# Tuning an antibody against a BON domain-containing protein

The target, a BON domain-containing protein from Rhodobacterales: MTKSRWHIARDGDTLTLSRLARARFDVSASTELPDGGRLAVAQQVRQDMWRALQTLRGFAPVVTVCRQGGVLHVTAGGQVDGPVAKAHVQAAIQGVLDDPTRRARWLRHANRGRAAA

The starting antibody Fv, numbered sequentially along each chain: VH: DVQLQESGPSLVKPSQTLSLTCSVTGDKSSNNNYSWIRKFPGNRLEYMGYVQPFGLGSYNPSLKSRISITRDTSKNQYYLDLNSVTTEDTATYYCANSRGDYWGQGTLVTVSA VL: DIVLTQSPATLSVTPGNSVSLSCRASQSVYEYLHWYQQKSHESPRLLIKFVTMRASGIPSRFSGSGSGTDFTLSINSVETEDFGMYFCQQTMGIPQTFGGGTKLEIK

Predicted complex (target, then binder):
Amino acid sequence: MTKSRWHIARDGDTLTLSRLARARFDVSASTELPDGGRLAVAQQVRQDMWRALQTLRGFAPVVTVCRQGGVLHVTAGGQVDGPVAKAHVQAAIQGVLDDPTRRARWLRHANRGRAAA
Amino acid sequence: DVQLQESGPSLVKPSQTLSLTCSVTGDKSSNNNYSWIRKFPGNRLEYMGYVQPFGLGSYNPSLKSRISITRDTSKNQYYLDLNSVTTEDTATYYCANSRGDYWGQGTLVTVSA
Amino acid sequence: DIVLTQSPATLSVTPGNSVSLSCRASQSVYEYLHWYQQKSHESPRLLIKFVTMRASGIPSRFSGSGSGTDFTLSINSVETEDFGMYFCQQTMGIPQTFGGGTKLEIK
């Protein structure tokens, strides 16, 4: 039985969630989020980005979450096979990262198991 | 050590286009977003928009019909163009990295007949 | 637009005393609330990001608290270099917006 595979790499302050073993950004966008579970953030961002780009053939998502000074720097995007309207794809990714409803959901999920501040 | 500096005219006539340049030194990364913010007389700050490393701008909806924020990666410069200005556009204009860590010194632009 | 209302508009304080500055949002901004200081003839300086996280080089006498719609910047034992304007900023909604500011001045 073959499991669905997502690759998770942890290197110091950076967590990388990727479809392919070697993560590459042919397209990307970034945002900052308050501190929270890095994997939870990566999974939420990946889900929303993948849904927004579901018609893009050969897209292999990558999300990196770097914790710096208690702030999460999030880069979302990935590898694209073949020619792509790069500006259009990156605008779609940035639209996901800037969306208030998605940002609120990511925060709620990333904080689900945290003690009250 | 990152430094930002705004440059451009200090006086612009109504109906003209306000054009400013932000020169960035010390930023070795090509992955930073850069923003324009203005401060009106009376200390009101307004976020105008930002540009991604790939040149895609994102703008305050109130300015969307008049604003363009662009970049020239080879010069490490970022540009603000604001069309059809009025006296209400008189402000001090700042560039900043979008994280807010680094700001230029600001440049006062007066729109006057 | 999300409106941020800061109070008081002006706060007079003797150095050594502690103060609290208020920022209230017209709707929830969750933790997407930041604080800036701007002294006369200077550029804004990031103090606190995401409600509580002091920016690099910011003294521990500055602290932030709150959530949702009500936020506070606290300055413990105000020093003479602290006088100036303080602005809150939200990055939850589009467009990002700033509060009207609080002027901290010497009594």

All structures and binding outcomes here are predictions, with no measurements behind them.

## Trial 1

With VH Phe54Ile and VL Glu31Tyr, predicted affinity falls sharply. In CDR-H2, Ile54 touches target Gln90 just as the phenylalanine did. In CDR-L1, Tyr31 keeps the glutamate's contact with target Leu107 but loses Pro34. That small difference does not explain so large a drop.

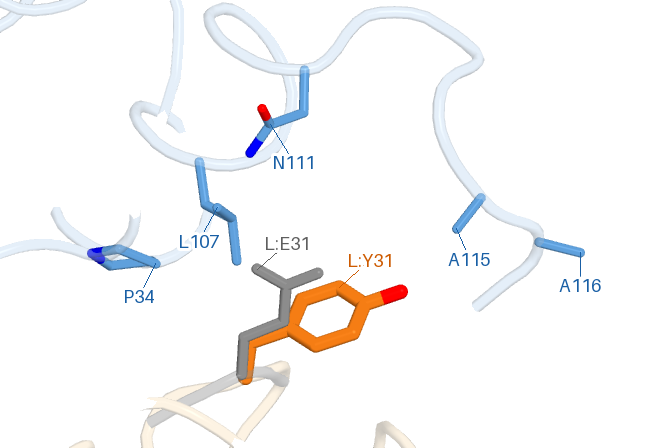
VL Glu31Tyr near target Pro34 and Leu107, with the old side chain gray, the new one orange and the target blue. Each close-up shows one of several predicted models, with close polar atoms joined by dashes; a bond that most other predictions lack is treated as absent in the text.

## Trial 2

VL Tyr32Val with VL Thr91Trp ranks far worse, and the antibody cannot be placed reliably. Tyr32 lay against target Leu33, Pro34 and Arg103 and hydrogen-bonded to the Arg103 backbone. Valine probably cannot span that patch, while tryptophan may crowd a CDR-L3 site where threonine only grazed Arg103.

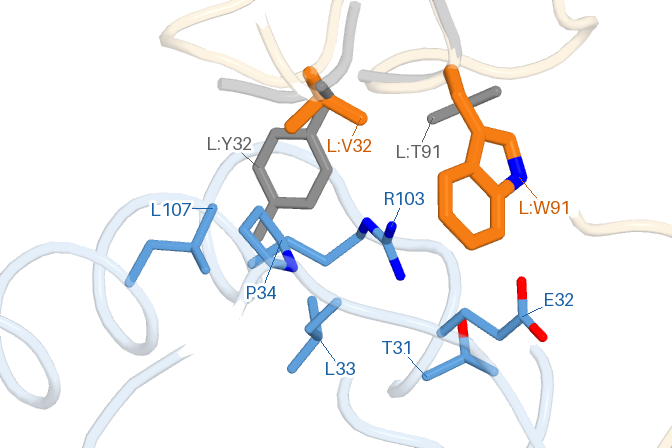
VL Tyr32Val and Thr91Trp with target Leu33, Pro34 and Arg103.

## Trial 3

VH Arg99Phe and VL Ile94Lys lower predicted affinity. In CDR-H3, Arg99 made a salt bridge with target Glu32 and a hydrogen bond to His73. Phenylalanine makes neither, resting on Glu32 and Val71 instead. Lys94 only brushes target Asp98, where isoleucine sat snugly, so the opposite charges yield no salt bridge.

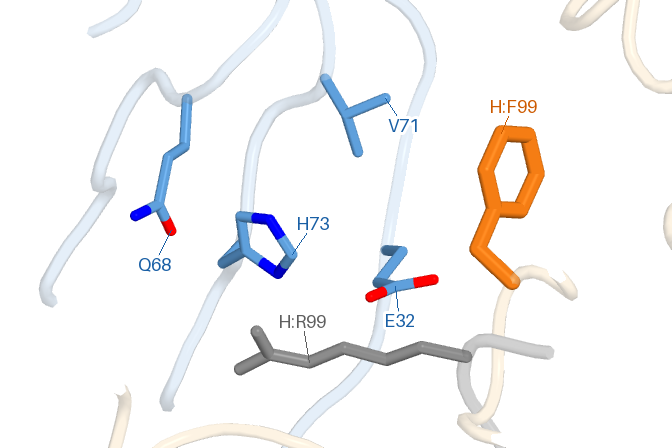
VH Arg99Phe with target Glu32, Val71 and His73.

## Trial 4

The design carrying VH Phe54Asn and VL Tyr32Ser ranks much worse. Ser32 keeps only a faint touch on target Arg103, and Asn54 trades contact with target Gln90 for a hydrogen bond to the Ser28 backbone. VH Tyr50 also loses target Gln94 and Asp98. New polar contacts, including VH Gln52 with target Ser30, apparently cannot make up for these losses.

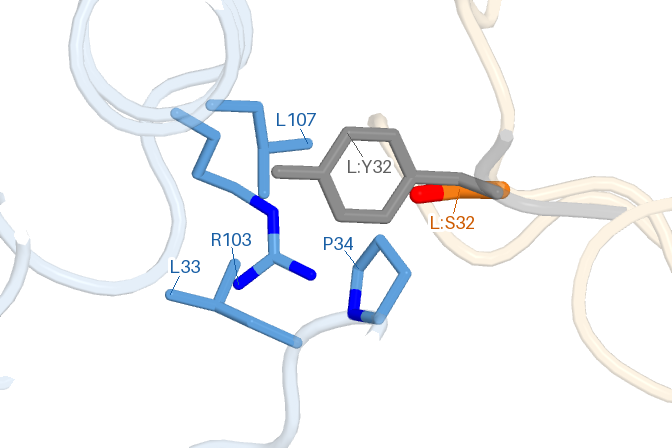
VL Tyr32Ser with target Leu33, Pro34 and Arg103.

## Trial 5

Combining VH Arg99Lys with VL Tyr30Phe, Tyr32Thr and Ile94Asp sends predicted affinity far down and leaves the binding mode uncertain. Lys99 keeps its charge and Phe30 its ring, so those changes look mild. Likelier causes are the missing ring at VL 32 and an aspartate placed where Ile94 met target Asp98, which could repel it.

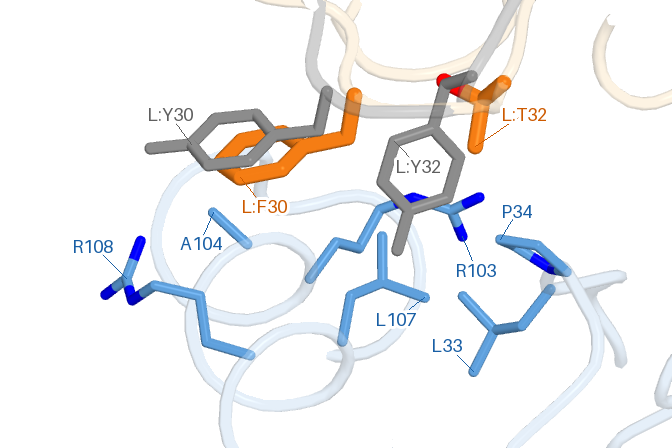
VL Tyr32Thr and Tyr30Phe with target Pro34, Arg103, Ala104 and Leu107.

## Trial 6

VH Tyr50Gly plus VL Tyr30Glu ranks far worse, with no dependable model of the complex. Tyr50 touched target Gln94 and hydrogen-bonded to Asp98, which needs a side chain that glycine lacks. Tyr30 covered target Ala104 and Leu107, a nonpolar surface probably ill-suited to glutamate.

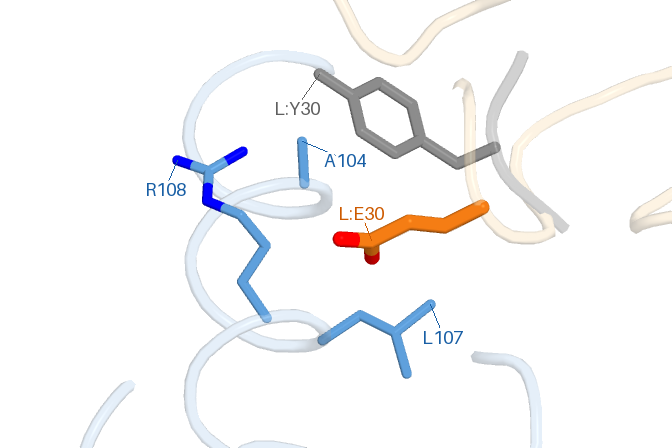
VL Tyr30Glu with target Ala104, Leu107 and Arg108.

## Trial 7

Predicted affinity drops steeply with VL Tyr32Val and VL Thr91Asn, and the antibody's placement is again unclear. Asparagine is much smaller than the tryptophan of trial 2, yet the result is the same. Suspicion falls on the shared valine, though position 91 may dislike both replacements.

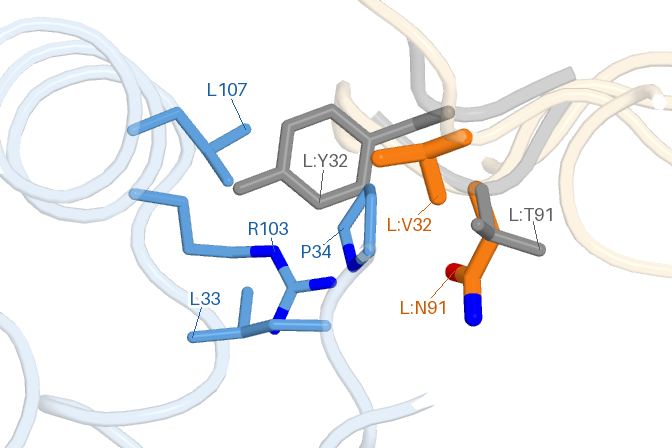
VL Tyr32Val and Thr91Asn with target Leu33, Pro34 and Arg103.

## Trial 8

VH Asn31Ile and VL Phe50Leu rank much worse and give no trustworthy pose. Asn31, in CDR-H1, only skimmed target Ser30, but Phe50 in CDR-L2 spread across target Glu32, Leu33, Pro34 and Val71. Leucine is also hydrophobic, so if this change is responsible, the ring's broad, flat shape probably matters.

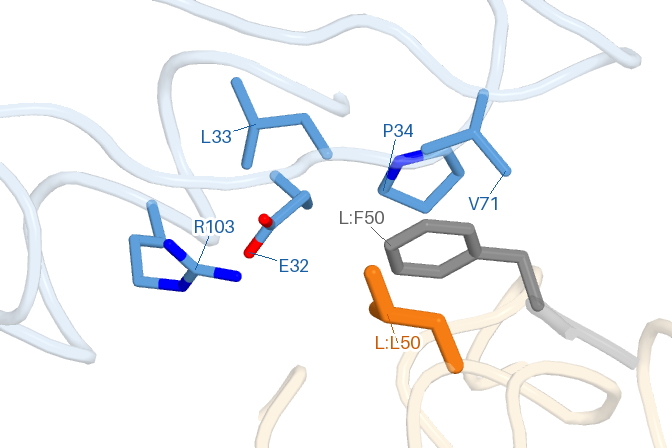
VL Phe50Leu with target Glu32, Leu33, Pro34 and Val71.

## Trial 9

With VH Pro53His and VL Gly93Asp, predicted affinity rises, and both changes enter the running best. Pro53 had no consistent contact, whereas histidine hydrogen-bonds to target Ser28 and Ser30 and touches Ala29. Its polar ring seems to suit this serine-bearing strand. Asp93 sits against target Pro100, which glycine hardly reached.

Nearby, VH Asn31 gains hydrogen bonds to target His73 as VH Arg99 lets go of it, and VH Asn33 bonds to the target Ser30 backbone. Either change, or both, could account for the gain.

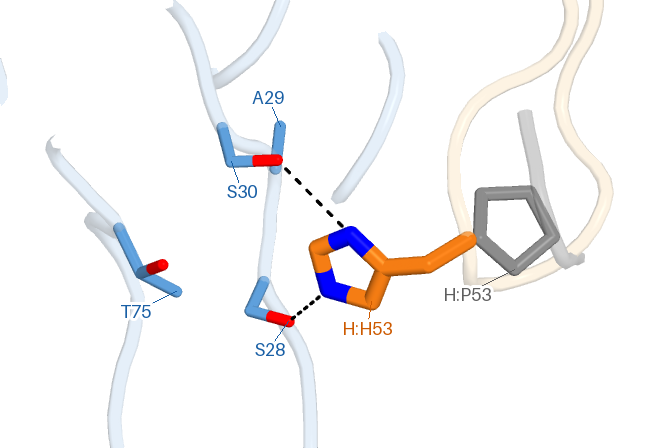
VH Pro53His with target Ser28, Ala29 and Ser30.

## Trial 10

VH Asn31Tyr and Ser58Phe, together with VL Thr91Glu and Ile94Val, rank far below the running best, with no convincing placement. Tyrosine may disturb Asn31's hydrogen bonds to target Ser30 and His73, and Phe58 adds bulk near target Gln94 and Asp98. Glu91 brings charge where the backbone bonded to target Arg103, while Val94 shortens the side chain facing Asp98. Their effects cannot be separated.

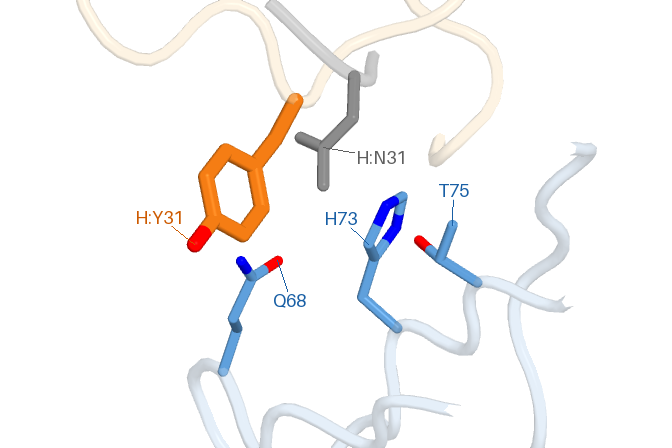
VH Asn31Tyr, laid onto the earlier design's pose, with target Gln68, His73 and Thr75.

## Trial 11

After VL Tyr30Trp and VL Met92Lys, predicted affinity falls a long way and the antibody docks differently. Tyr30 and Met92 covered target Ala104, with Met92 also on Pro100. Their replacements land on the target's Pro83 to Ala87 stretch instead. A larger ring and a new charge may fit poorly on the original nonpolar patch.

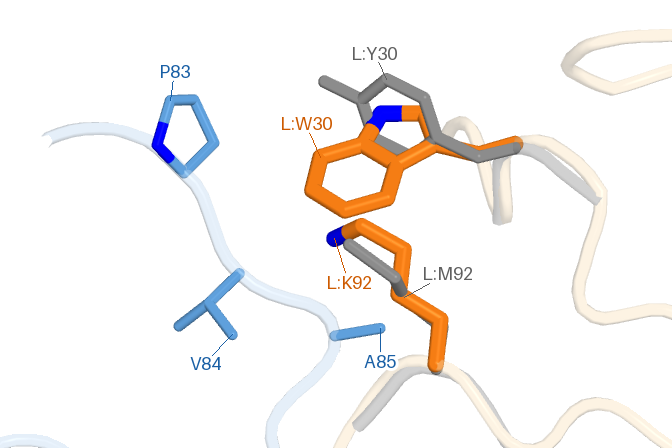
VL Met92Lys and Tyr30Trp with target Pro83, Val84 and Ala85, the old binder overlaid on the variant's pose.

## Trial 12

A variant with VH Ser58Asp and VL Glu31Pro, Tyr32Asp and Phe50Gly ranks far worse, and its position on the target is unresolved. It removes both rings that covered target Leu33 and Pro34. Proline may also distort CDR-L1, and Asp58 puts a negative charge near target Asp98.

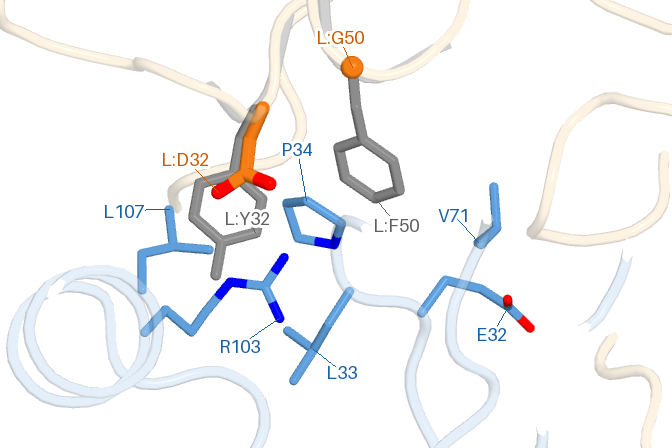
VL Tyr32Asp and Phe50Gly, laid onto the earlier design's pose, with target Glu32, Leu33, Pro34 and Arg103.

## Trial 13

VH Asn31Tyr with VH Arg99Tyr cuts predicted affinity heavily. Tyr31 still touches target His73 and bonds to Gln68, but the hydrogen bonds to Ser30 and His73 are gone. Tyr99 lies on target Thr31 and Glu32, giving up the arginine's contact with Val71 and its bond to the Gln68 backbone. Either change could be costly.

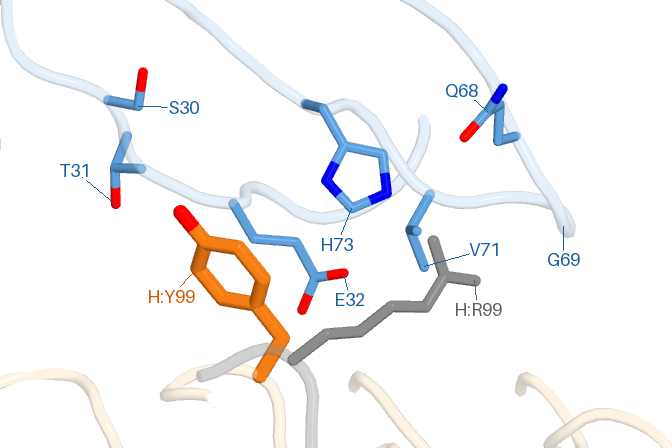
VH Arg99Tyr with target Thr31, Glu32, Gln68 and Val71.

## Trial 14

VH Ser98Arg and Arg99Tyr, with VL Glu31Ala and Tyr32Phe, rank better, and all four join the running best. Ser98 had no regular partner, but arginine is long enough to form a salt bridge with target Asp98 and a hydrogen bond to the Ser30 backbone. Tyr99 sits as in trial 13, so it is tolerable in this company.

Phe32 loses the tyrosine's hydrogen bond but covers target Leu33, Pro34, Arg103 and now Leu107, suggesting that the ring matters more than the hydroxyl. Ala31 touches target Pro34, where glutamate touched Leu107. VL Lys49 regains a salt bridge with target Glu32. The gain comes despite VH Asn31 losing its hydrogen bonds and VH Asp101 approaching the like-charged Glu32.

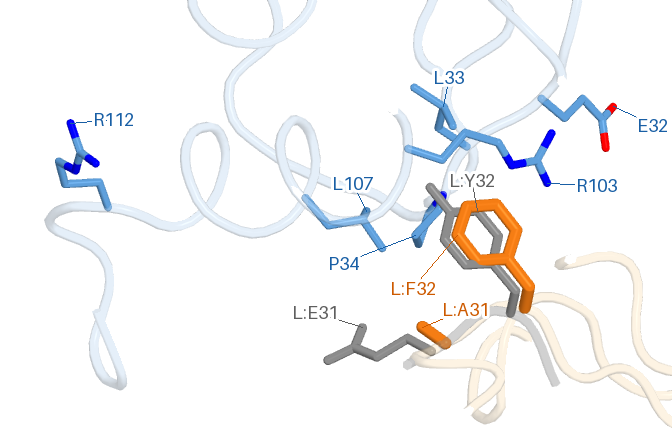
VL Tyr32Phe and Glu31Ala with target Leu33, Pro34, Arg103 and Leu107.

## Trial 15

VH Phe54Tyr and VH Tyr99Phe leave predicted affinity about level, so neither is kept. Tyr54 stays on target Gln90 and adds a bond to its backbone, but loses Ala29. Phe99 touches target Thr31 and Glu32 just as tyrosine did. Both hydroxyls look optional, unless their effects cancel.

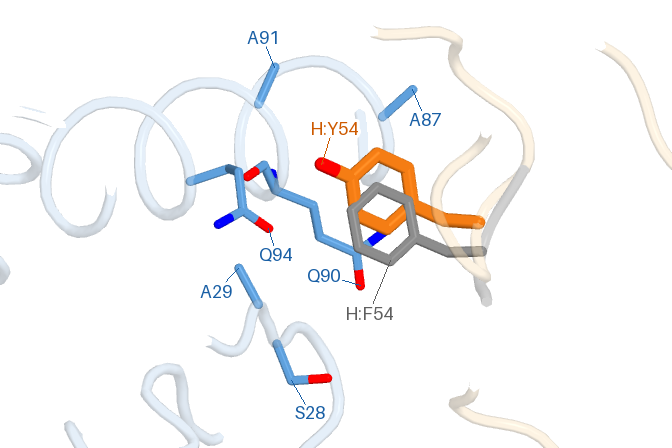
VH Phe54Tyr with target Ala29, Gln90 and Gln94.

## Trial 16

Predicted affinity rises with VL Thr91Val and VL Met92Leu, and both are kept. Valine, nearly threonine's shape, preserves the backbone hydrogen bond to target Arg103. Leu92 retains methionine's contact with target Pro100 and adds a second backbone bond to Arg103, while VH Tyr50 bonds to target Asp98 again. These nonpolar side chains may seat CDR-L3 better, although the added Arg103 bond also appeared with methionine in trial 15.

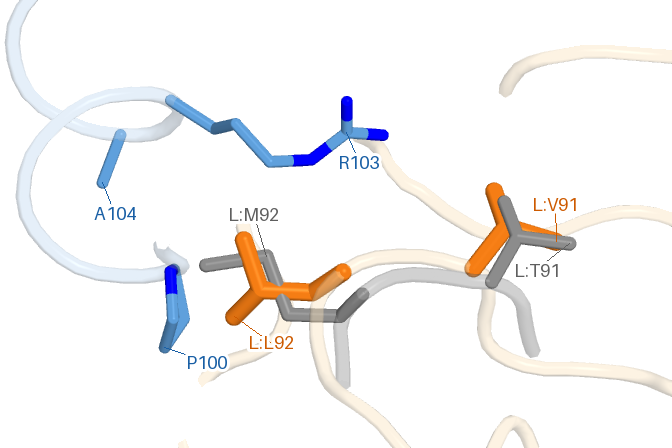
VL Met92Leu and Thr91Val with target Pro100, Arg103 and Ala104.

## What this target wants

The best design comes from trial 16 and ranks far better than the start, with a confidently predicted interface. It carries VH Pro53His, Ser98Arg and Arg99Tyr, and VL Glu31Ala, Tyr32Phe, Thr91Val, Met92Leu and Gly93Asp.

Its sequence: VH: DVQLQESGPSLVKPSQTLSLTCSVTGDKSSNNNYSWIRKFPGNRLEYMGYVQHFGLGSYNPSLKSRISITRDTSKNQYYLDLNSVTTEDTATYYCANRYGDYWGQGTLVTVSA VL: DIVLTQSPATLSVTPGNSVSLSCRASQSVYAFLHWYQQKSHESPRLLIKFVTMRASGIPSRFSGSGSGTDFTLSINSVETEDFGMYFCQQVLDIPQTFGGGTKLEIK

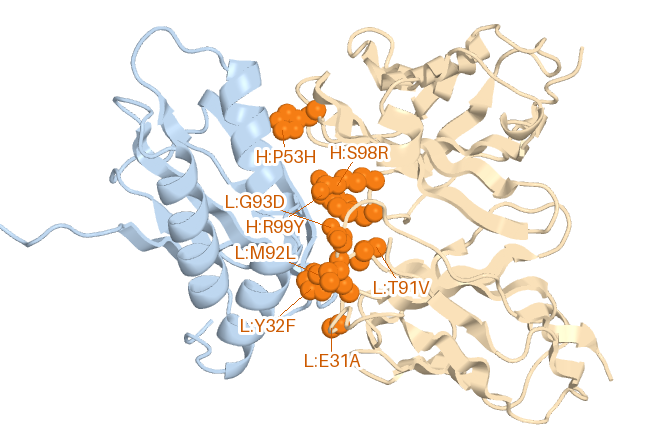
The final complex, with the target pale blue, the binder pale orange and side chains that differ from the start as orange spheres.

Every trial combined changes, so preferences at single positions are inferences. Above all, the predictions favor aromatic rings at VL 32 and VL 50, covering target Leu33 and Pro34. They also favor positive partners for the target's acids: VH Arg98 for Asp98 and the framework residue VL Lys49 for Glu32. VH Tyr50 adds a hydrogen bond to target Asp98.

On the helix bearing target Pro100 and Arg103, the favored CDR-L3 has nonpolar Val91, Leu92 and Ile94 alongside Asp93, with VL Tyr30 on target Ala104 and a small residue at VL 31. Either phenylalanine or tyrosine appears to serve at VH 54 and, alongside Arg98, at VH 99. Histidine at VH 53 came with a gain, though it is not among the final model's main contacts.

The predictions argue against small side chains at VL 32, VL 50 or VH 50, bulky ones at VH 31 or VL 91, and new charges at VL 30, 92 or 94.